# Tuning a nanobody against a DUF2789 protein

The target is a DUF2789 domain-containing protein from Gammaproteobacteria.

Target sequence: METSAHDLNALFAQLGLDNSDDAIEAFLKKQPRLSQVTLLHEASLWTPAQAAFLKEAVEDDADWVDAVNHLDTLMRK

Starting nanobody, numbered sequentially rather than by an antibody scheme: QVQLQESGGGLVQAGGSLRLSCAVSGISVSSYRMYWYRQAPGKQRELVAIITRKGRIGYADSAKGRFTISRDNTKNTVYLQMDNLKPEDTAVYYCNAEKSRSDYWGQGTQVTVSS

In silico complex, binder last:
Amino acid sequence: METSAHDLNALFAQLGLDNSDDAIEAFLKKQPRLSQVTLLHEASLWTPAQAAFLKEAVEDDADWVDAVNHLDTLMRK
Amino acid sequence: QVQLQESGGGLVQAGGSLRLSCAVSGISVSSYRMYWYRQAPGKQRELVAIITRKGRIGYADSAKGRFTISRDNTKNTVYLQMDNLKPEDTAVYYCNAEKSRSDYWGQGTQVTVSS
């Protein structure tokens, strides 16, 4: 049963983004690093729809929280 | 058995309006994040609108000020009101219900906006 290796792919699909490994890598390289004080869902790159999903997922959805935290880490490196 | 059935699509002239409905059975729309996505031929599926379980609402930038998502818990139905339609809004529109990475999709409804 596939689980953690596809968590980021599933997250990008829900956000309405190209979720191939190559597309995710390109997305991460394209973005400036988030400041330490900027919450992930508050980043200006998200549409309001994407931000609403990310905020609720990290606050209230244990099954998404690991994927969202992984993205958060990658966007701050 | 969970079913999502979209309706309300069709052909409309630019500047016109359509109201899409997503009638849901087998789950409660209030217990799920409810999404509208759209996909035009040759394009990536786009997240158009969301209403979350806590009632947060958000839209794609392309939908700004023109689209309104709503939820009727009595009819177990989610709506997308689309006003001031443009040819670039032409796509198949999909309703999606998602909770804890468990999700259900409708079959889609075609919206075609002529210039």
């Amino acid at each position: 049963m596939e689980t953690s290796a596809h968590d980021l792919n599933a997250l990008f699909a829900q956000l309405g983004l190209d979720n191939s490994d190559d597309a995710i890598e390109a997305f991460l390289k394209k973005q400036p690093r988030l400041s330490q004080v900027t919450l992930l869902h508050e980043a200006s790159l998200w549409t309001p729809a994407q931000a609403a999903f990310l905020k609720e997922a990290v606050e209230d959805d244990a099954d998404w929280v690991d994927a969202v935290n992984h993205l958060d880490t990658l966007m701050r490196k | 058995q969970v079913q999502l059935q979209e309706s309300g699509g069709g052909l409309v002239q630019a500047g016109g309006s359509l109201r899409l409905s997503c009638a849901v059975s087998g789950i409660s729309v209030s217990s799920y994040r409810m999404y509208w996505y759209r996909q035009a031929p040759g394009k990536q599926r786009e997240l158009v609108a969301i209403i979350t379980r806590k009632g947060r609402i958000g839209y794609a930038d392309s939908a700004k000020g023109r689209f309104t998502i709503s939820r009727d818990n009595t009819k177990n139905t989610v709506y997308l009101q689309m006003d001031n339609l443009k040819p670039e809004d032409t796509a198949v529109y999909y309703c999606n219900a998602e909770k804890s990475r468990s999700d259900y999709w409708g079959q889609g409804t075609q919206v075609t906006v002529s210039s």

Every structure and every effect on binding described here is a computed prediction, not a measurement.

## 1. Glu98→Asp and Asp103→Asn

Is predicted binding lower or higher after Glu98→Asp and Asp103→Asn in the binder's CDR3?

Result: Lower. The shorter Asp98 keeps a hydrogen bond to target Trp64, and Asn103 adds one to target Gln14. However, binder Arg33 and Arg101 lose salt bridges to target Glu56 and Asp7, respectively, which may outweigh that gain. The starting design remains the current lead.

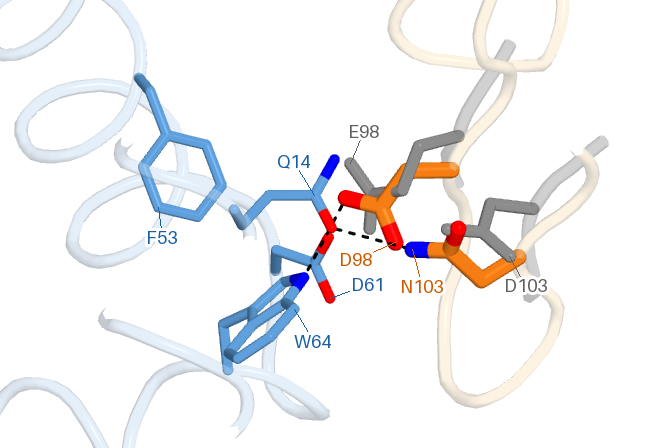
Glu98→Asp and Asp103→Asn near target Gln14 and Trp64, with old side chains gray, new ones orange and target residues blue. In every panel, a dashed line is a polar contact in that particular model; a bond that most other predictions lack is treated as absent in the text.

## 2. Ile50→Val and Tyr59→Phe

How do the CDR2 swaps Ile50→Val and Tyr59→Phe change predicted affinity?

Result: They probably lower it. Ile50 rests against target Ala49 and Phe53, whereas valine, one carbon smaller, reaches only Ala49. Phe59 preserves the backbone hydrogen bond to target Ala49, so lost hydrophobic contact at position 50 is the likelier cause.

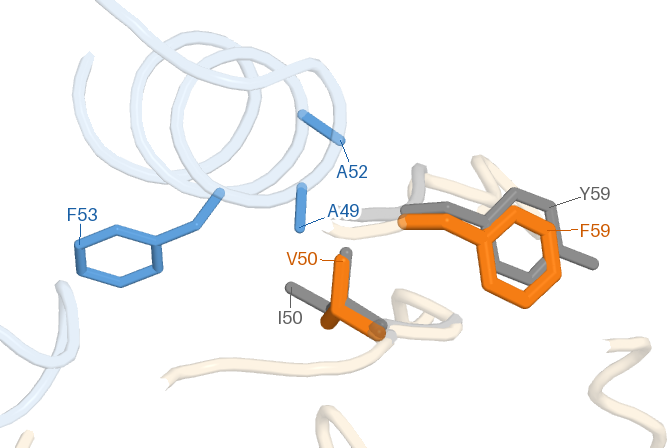
Ile50→Val and Tyr59→Phe beside target Ala49, Ala52 and Phe53.

## 3. Gly58→Ala and Glu98→Asn

Would Gly58→Ala in CDR2 with Glu98→Asn in CDR3 be a step backward?

Result: Yes, predicted binding worsens sharply. The variant cannot be placed reliably, so its contacts are unknown. Gly58 lies close to target Pro48, Ala49 and Ala52, where even a methyl group might crowd, and Asn98 may alter the hydrogen bond to target Trp64.

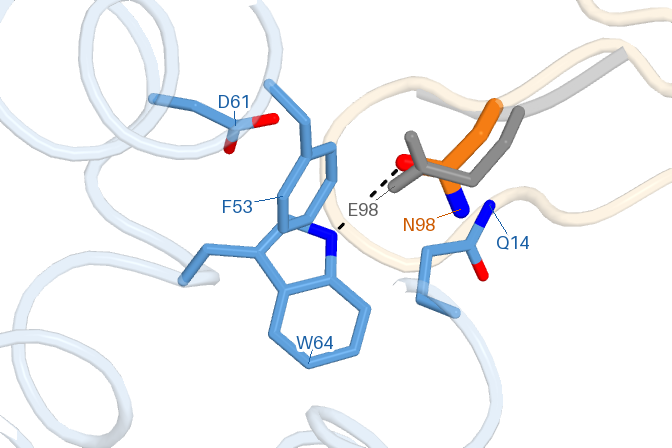
Glu98→Asn with target Gln14, Phe53, Asp61 and Trp64.

## 4. Ile50→Trp and Tyr59→Phe

Should Ile50→Trp with Tyr59→Phe be considered a gain-of-binding variant?

Result: No, it is predicted to lose a great deal of binding. No dependable complex emerges. Tryptophan is plausibly too bulky for the space isoleucine fills against target Ala49 and Phe53, though Phe59, present in both variants at this spot, could share the blame.

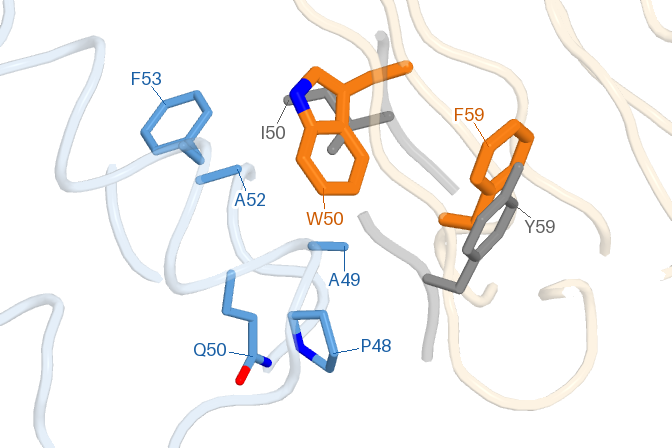
Ile50→Trp and Tyr59→Phe near target Pro48, Ala49 and Phe53.

## 5. Arg56→Lys and Glu98→Asp

So if I introduce Arg56→Lys in CDR2 along with Glu98→Asp, does binding go down?

Result: No, it is predicted to hold about steady. Arg56 forms salt bridges with target Glu56 and Glu59 but sits near the positive target Lys55. Lys56 gives up both the attraction and the repulsion and leans on target Ala52, while Asp98 still bonds to target Trp64. The current lead is unchanged.

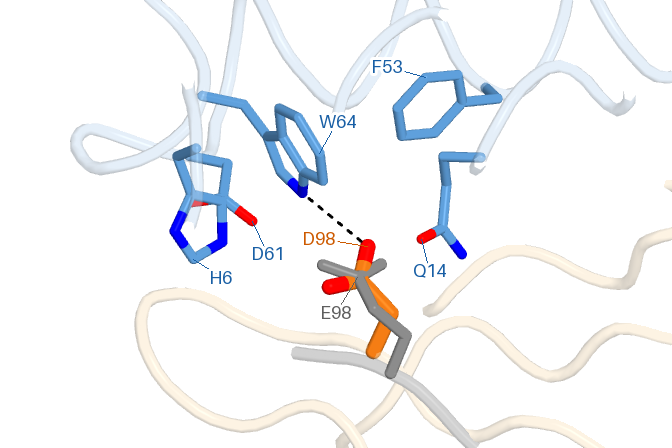
Glu98→Asp among target His6, Gln14, Asp61 and Trp64.

## 6. Arg33→Lys and Thr52→Val

Is modelled binding lower or higher after Arg33→Lys in CDR1 and Thr52→Val in CDR2?

Result: Lower. Arginine's broad charged group pairs with both target Glu56 and Asp61, whereas lysine bridges only to Asp61 and leaves target Phe53. Valine lacks the hydroxyl that lets Thr52 hydrogen-bond to target Glu56. Each swap takes a polar partner from that buried-looking acid, so either may contribute.

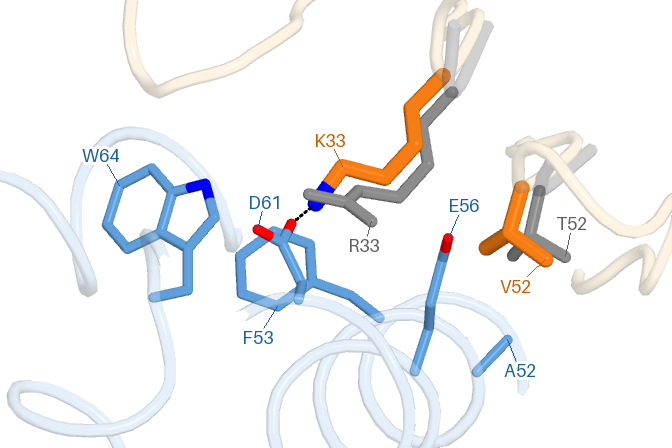
Arg33→Lys and Thr52→Val facing target Phe53, Glu56 and Asp61.

## 7. Arg56→Glu and Glu98→Asp

How do Arg56→Glu and Glu98→Asp change computed affinity?

Result: They probably raise it. Binder Glu56 forms a salt bridge with target Lys55, turning a like-charge encounter into an attraction. Asp98 keeps its bond to target Trp64 and no longer sits close to the negative target Asp61. Variant 5 differs only in having lysine at position 56, which points to the glutamate as the useful change. Both swaps enter the current lead.

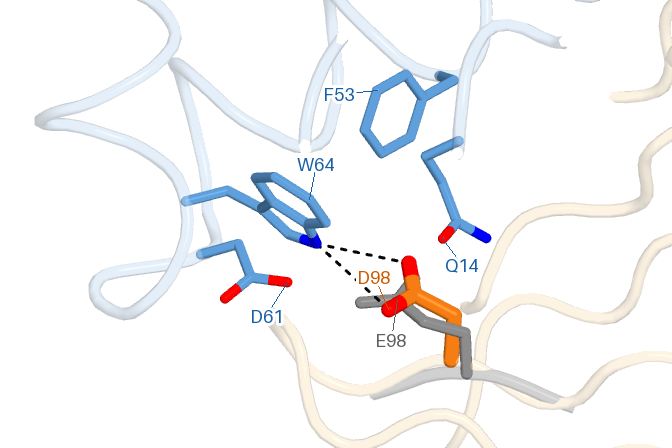
Glu98→Asp beside target Gln14, Phe53, Asp61 and Trp64.

## 8. Thr52→Tyr and Asp98→Tyr

Would Thr52→Tyr with Asp98→Tyr set this binder back?

Result: Yes, expected binding is far worse, and there is no trustworthy bound structure. In the current lead, these short side chains hydrogen-bond to target Glu56 and Trp64, respectively. Large rings may break those bonds and crowd the target's helices.

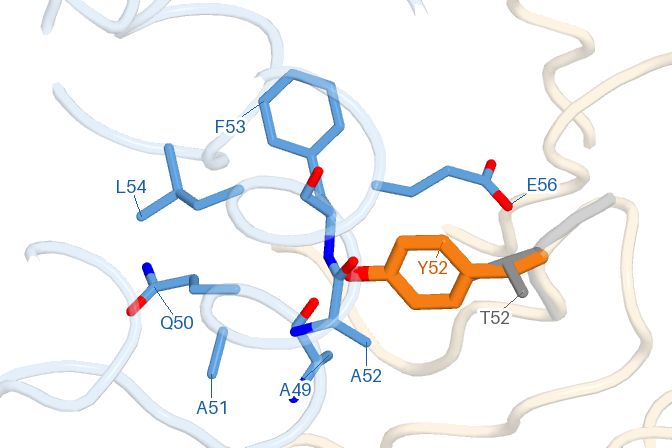
Thr52→Tyr laid onto the earlier design's pose, near target Ala52, Phe53 and Glu56.

## 9. Thr52→Val and Tyr59→Val

Do Thr52→Val and Tyr59→Val make a gain-of-binding variant?

Result: No, it loses predicted binding. Val59 retains the backbone bond to target Ala49. Val52 still touches target Ala52 and Glu56 but drops the hydrogen bond to the latter, as does the backbone of binder Lys54. Together with variant 6, this suggests that threonine's hydroxyl matters.

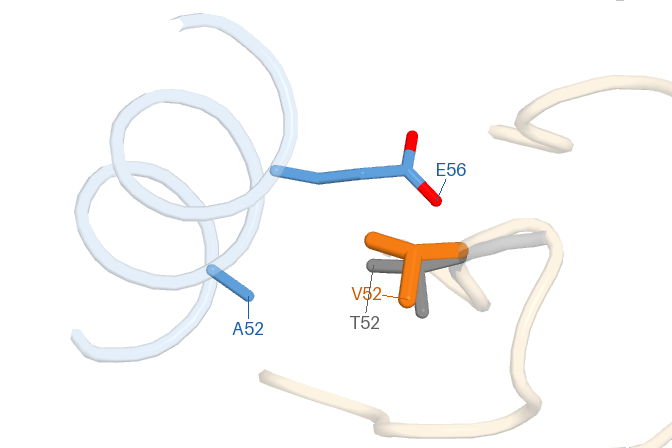
Thr52→Val next to target Ala52 and Glu56.

## 10. Gly58→Met and Ser100→Leu

If I introduce Gly58→Met in CDR2 and Ser100→Leu in CDR3, does binding go down?

Result: Yes, the prediction drops steeply, with no clear binding arrangement. Gly58 grazes target Pro48 and Ala49, and Ser100 lies against target Asp63. Methionine may not fit the first site, and greasy leucine seems a poor match for the acidic second.

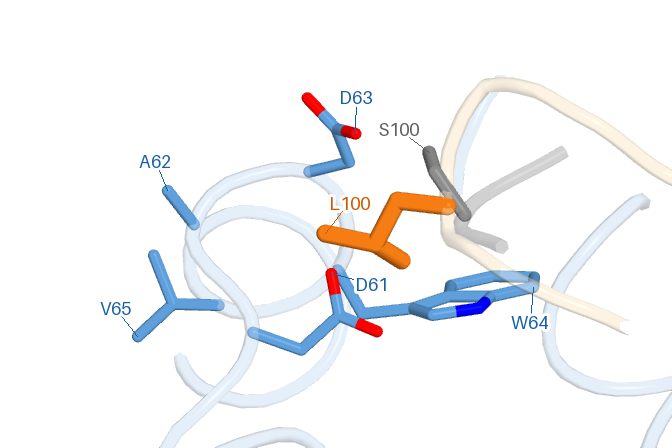
Ser100→Leu laid onto the earlier design's pose, near target Asp61, Asp63 and Trp64.

## 11. Ser100→Gly and Asp103→Asn

Is predicted binding lower or higher after Ser100→Gly and Asp103→Asn?

Result: Higher. Gly100 trades serine's contact with target Asp63 for a backbone hydrogen bond to target Asp61, perhaps because glycine lets the loop bend more freely. Asn103 hydrogen-bonds to target Gln14, which aspartate only brushes, although binder Tyr35 loses its own bond there. Asn103 also appears in variant 1, so it does not guarantee a gain. Both swaps join the current lead.

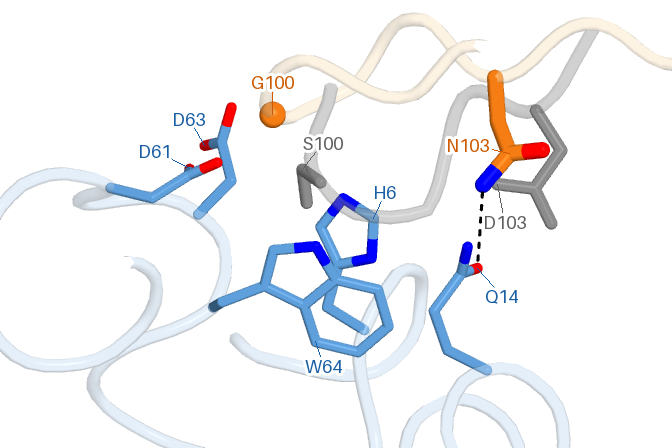
Ser100→Gly and Asp103→Asn with target Gln14, Asp61 and Asp63.

## 12. Ser28→Thr and Lys99→Trp

How do Ser28→Thr in CDR1 and Lys99→Trp in CDR3 change modelled affinity?

Result: They probably leave it unchanged. Position 28 makes no lasting target contact either way. Lys99 scarcely reaches target Asp61, while tryptophan spreads across target Glu56, Asp60 and Asp61. Binder Arg101 loses packing and a backbone bond at target Asp63, possibly cancelling the benefit. This variant is set aside.

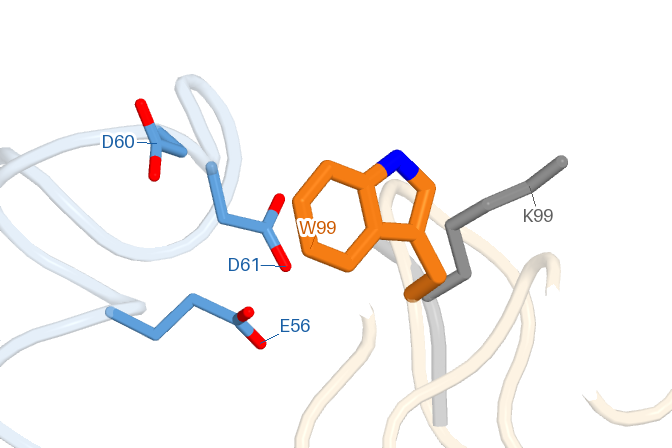
Lys99→Trp beside target Glu56, Asp60 and Asp61.

## 13. Arg33→Lys and Arg53→Tyr

Would Arg33→Lys in CDR1 with Arg53→Tyr in CDR2 be a step backward?

Result: Yes, predicted binding worsens greatly, and the complex becomes uncertain. In the current lead, both arginines form salt bridges with target Glu56, and Arg33 also pairs with target Asp61. Shortening one and neutralizing the other probably leaves this acidic patch short of partners.

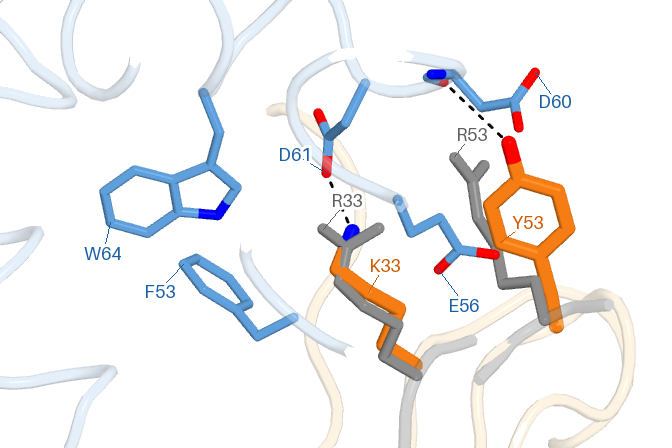
Arg33→Lys and Arg53→Tyr near target Glu56, Asp60 and Asp61.

## 14. Lys54→Ile and Gly58→Tyr

Should the CDR2 pair Lys54→Ile and Gly58→Tyr count as a gain of binding?

Result: No, the computed loss is large, and no reliable placement is found. Isoleucine cannot replace the salt bridge from Lys54 to target Asp60, and tyrosine may collide with target Pro48 and Ala49. Variants 3 and 10 also enlarge position 58 and fare badly, though never with that swap alone.

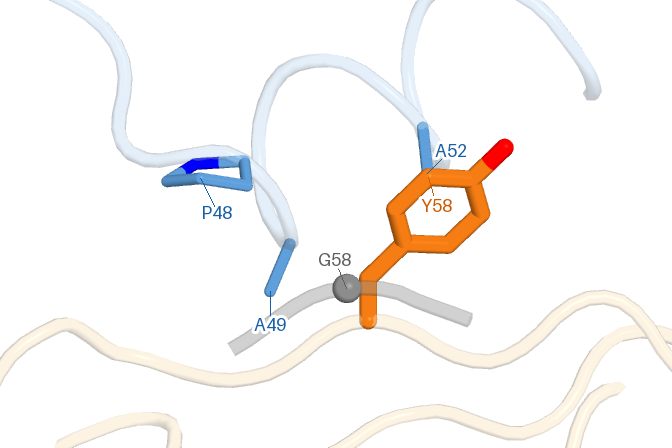
Gly58→Tyr beside target Pro48, Ala49 and Ala52.

## 15. Arg33→His and Gly100→Gln

So if I introduce Arg33→His and Gly100→Gln, does binding go down?

Result: Yes, it is predicted to fall a long way, leaving no dependable contacts to inspect. Histidine, shorter and mostly neutral, is unlikely to bridge target Glu56 and Asp61 as arginine does. Glutamine may also disturb the backbone bond from Gly100 to target Asp61.

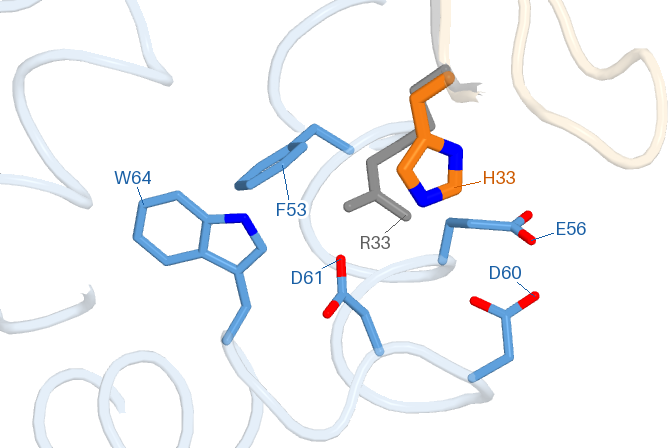
Arg33→His facing target Phe53, Glu56 and Asp61.

## 16. Tyr35→Arg and Arg101→Asp

Is expected binding lower or higher after Tyr35→Arg in CDR1 and Arg101→Asp in CDR3?

Result: Much lower, with no convincing bound structure. Arginine brings a charge to where Tyr35 nestles against target Gln14 and Phe53. Asp101 replaces the salt-bridge partner of target Asp63 with a like charge. Either could be costly.

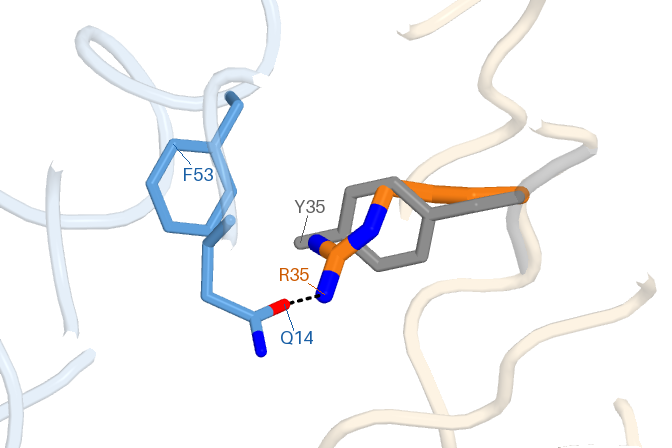
Tyr35→Arg next to target Gln14 and Phe53.

## 17. Tyr35→Leu and Arg101→Leu

How do Tyr35→Leu and Arg101→Leu change predicted affinity?

Result: They probably leave it about the same. Leu35 loses contact with target Phe53 and only skims target Gln14, while Leu101 touches target Asp63 without a salt bridge. The contacts do not explain why these losses cost so little. The current lead stays.

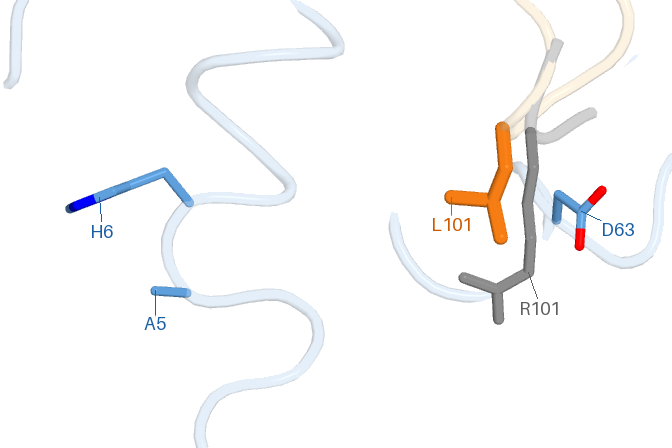
Arg101→Leu near target Ala5, His6 and Asp63.

## 18. Lys99→Trp and Ser102→Asp

Would the CDR3 swaps Lys99→Trp and Ser102→Asp be a step backward?

Result: No, they are a predicted step forward, and both are kept. Trp99 again covers target Glu56, Asp60 and Asp61, while neither residue at position 102 makes steady contact. Binder Arg101 again loses its backbone bond to target Asp63. The broad ring plausibly helps, but the contacts do not clearly explain why this pairing gains when variant 12 does not.

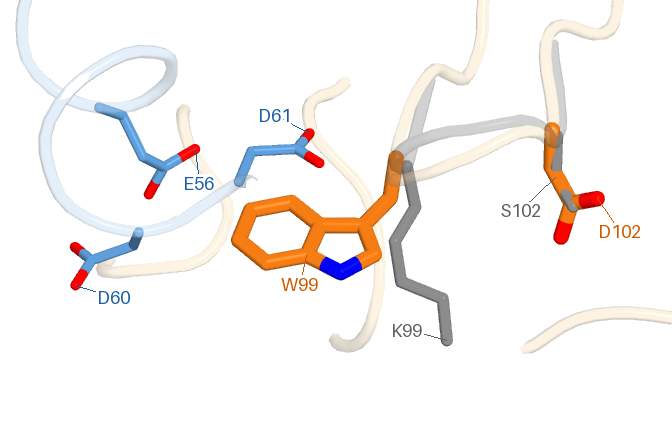
Lys99→Trp and Ser102→Asp with target Glu56, Asp60 and Asp61.

## The resulting design

The best design is variant 18, carrying Arg56→Glu, Glu98→Asp, Lys99→Trp, Ser100→Gly, Ser102→Asp and Asp103→Asn. It is predicted to bind far better than the starting nanobody, and its interface is modelled with confidence.

Final sequence: QVQLQESGGGLVQAGGSLRLSCAVSGISVSSYRMYWYRQAPGKQRELVAIITRKGEIGYADSAKGRFTISRDNTKNTVYLQMDNLKPEDTAVYYCNADWGRDNYWGQGTQVTVSS

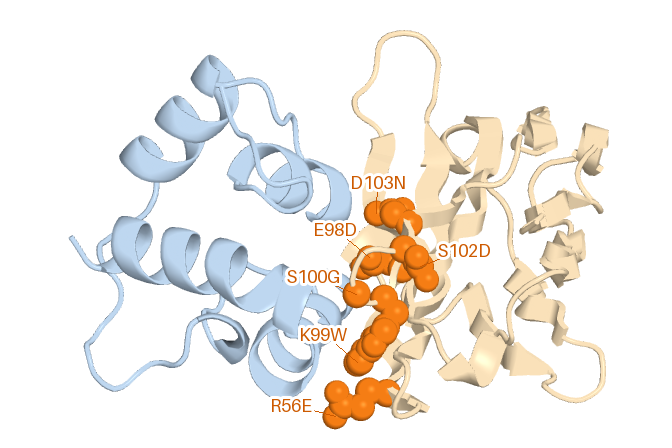
The whole final complex, with the target pale blue, the binder pale orange and side chains that differ from the start as orange spheres.

## What this target wants from a binder

The predictions favor positive and hydrogen-bonding partners for the acidic patch of target Glu56, Asp60 and Asp61. On the binder, these are Arg33, the Thr52 hydroxyl, Lys54 and the Arg53 backbone. Binder position 56 does better with a negative side chain, which pairs with target Lys55.

Around target Ala49 and Phe53, they favor a medium-sized hydrophobic residue, Ile50, with glycine at binder position 58. Target Gln14 takes hydrogen bonds from binder Tyr35, Tyr37, Asn96 and Asn103. In CDR3, the favored combination has Asp98 bonding to target Trp64, Trp99 covering the acidic patch and Gly100 offering its backbone to target Asp61.

Binder positions 35 and 101 tolerate a pair of leucines, but not arginine and aspartate, respectively. Because the swaps come in pairs, individual blame remains an inference. Still, the predictions argue against replacing Arg33, resizing Ile50, removing the Thr52 hydroxyl, adding a side chain at position 58, or placing bulky residues at positions 52, 98 and 100.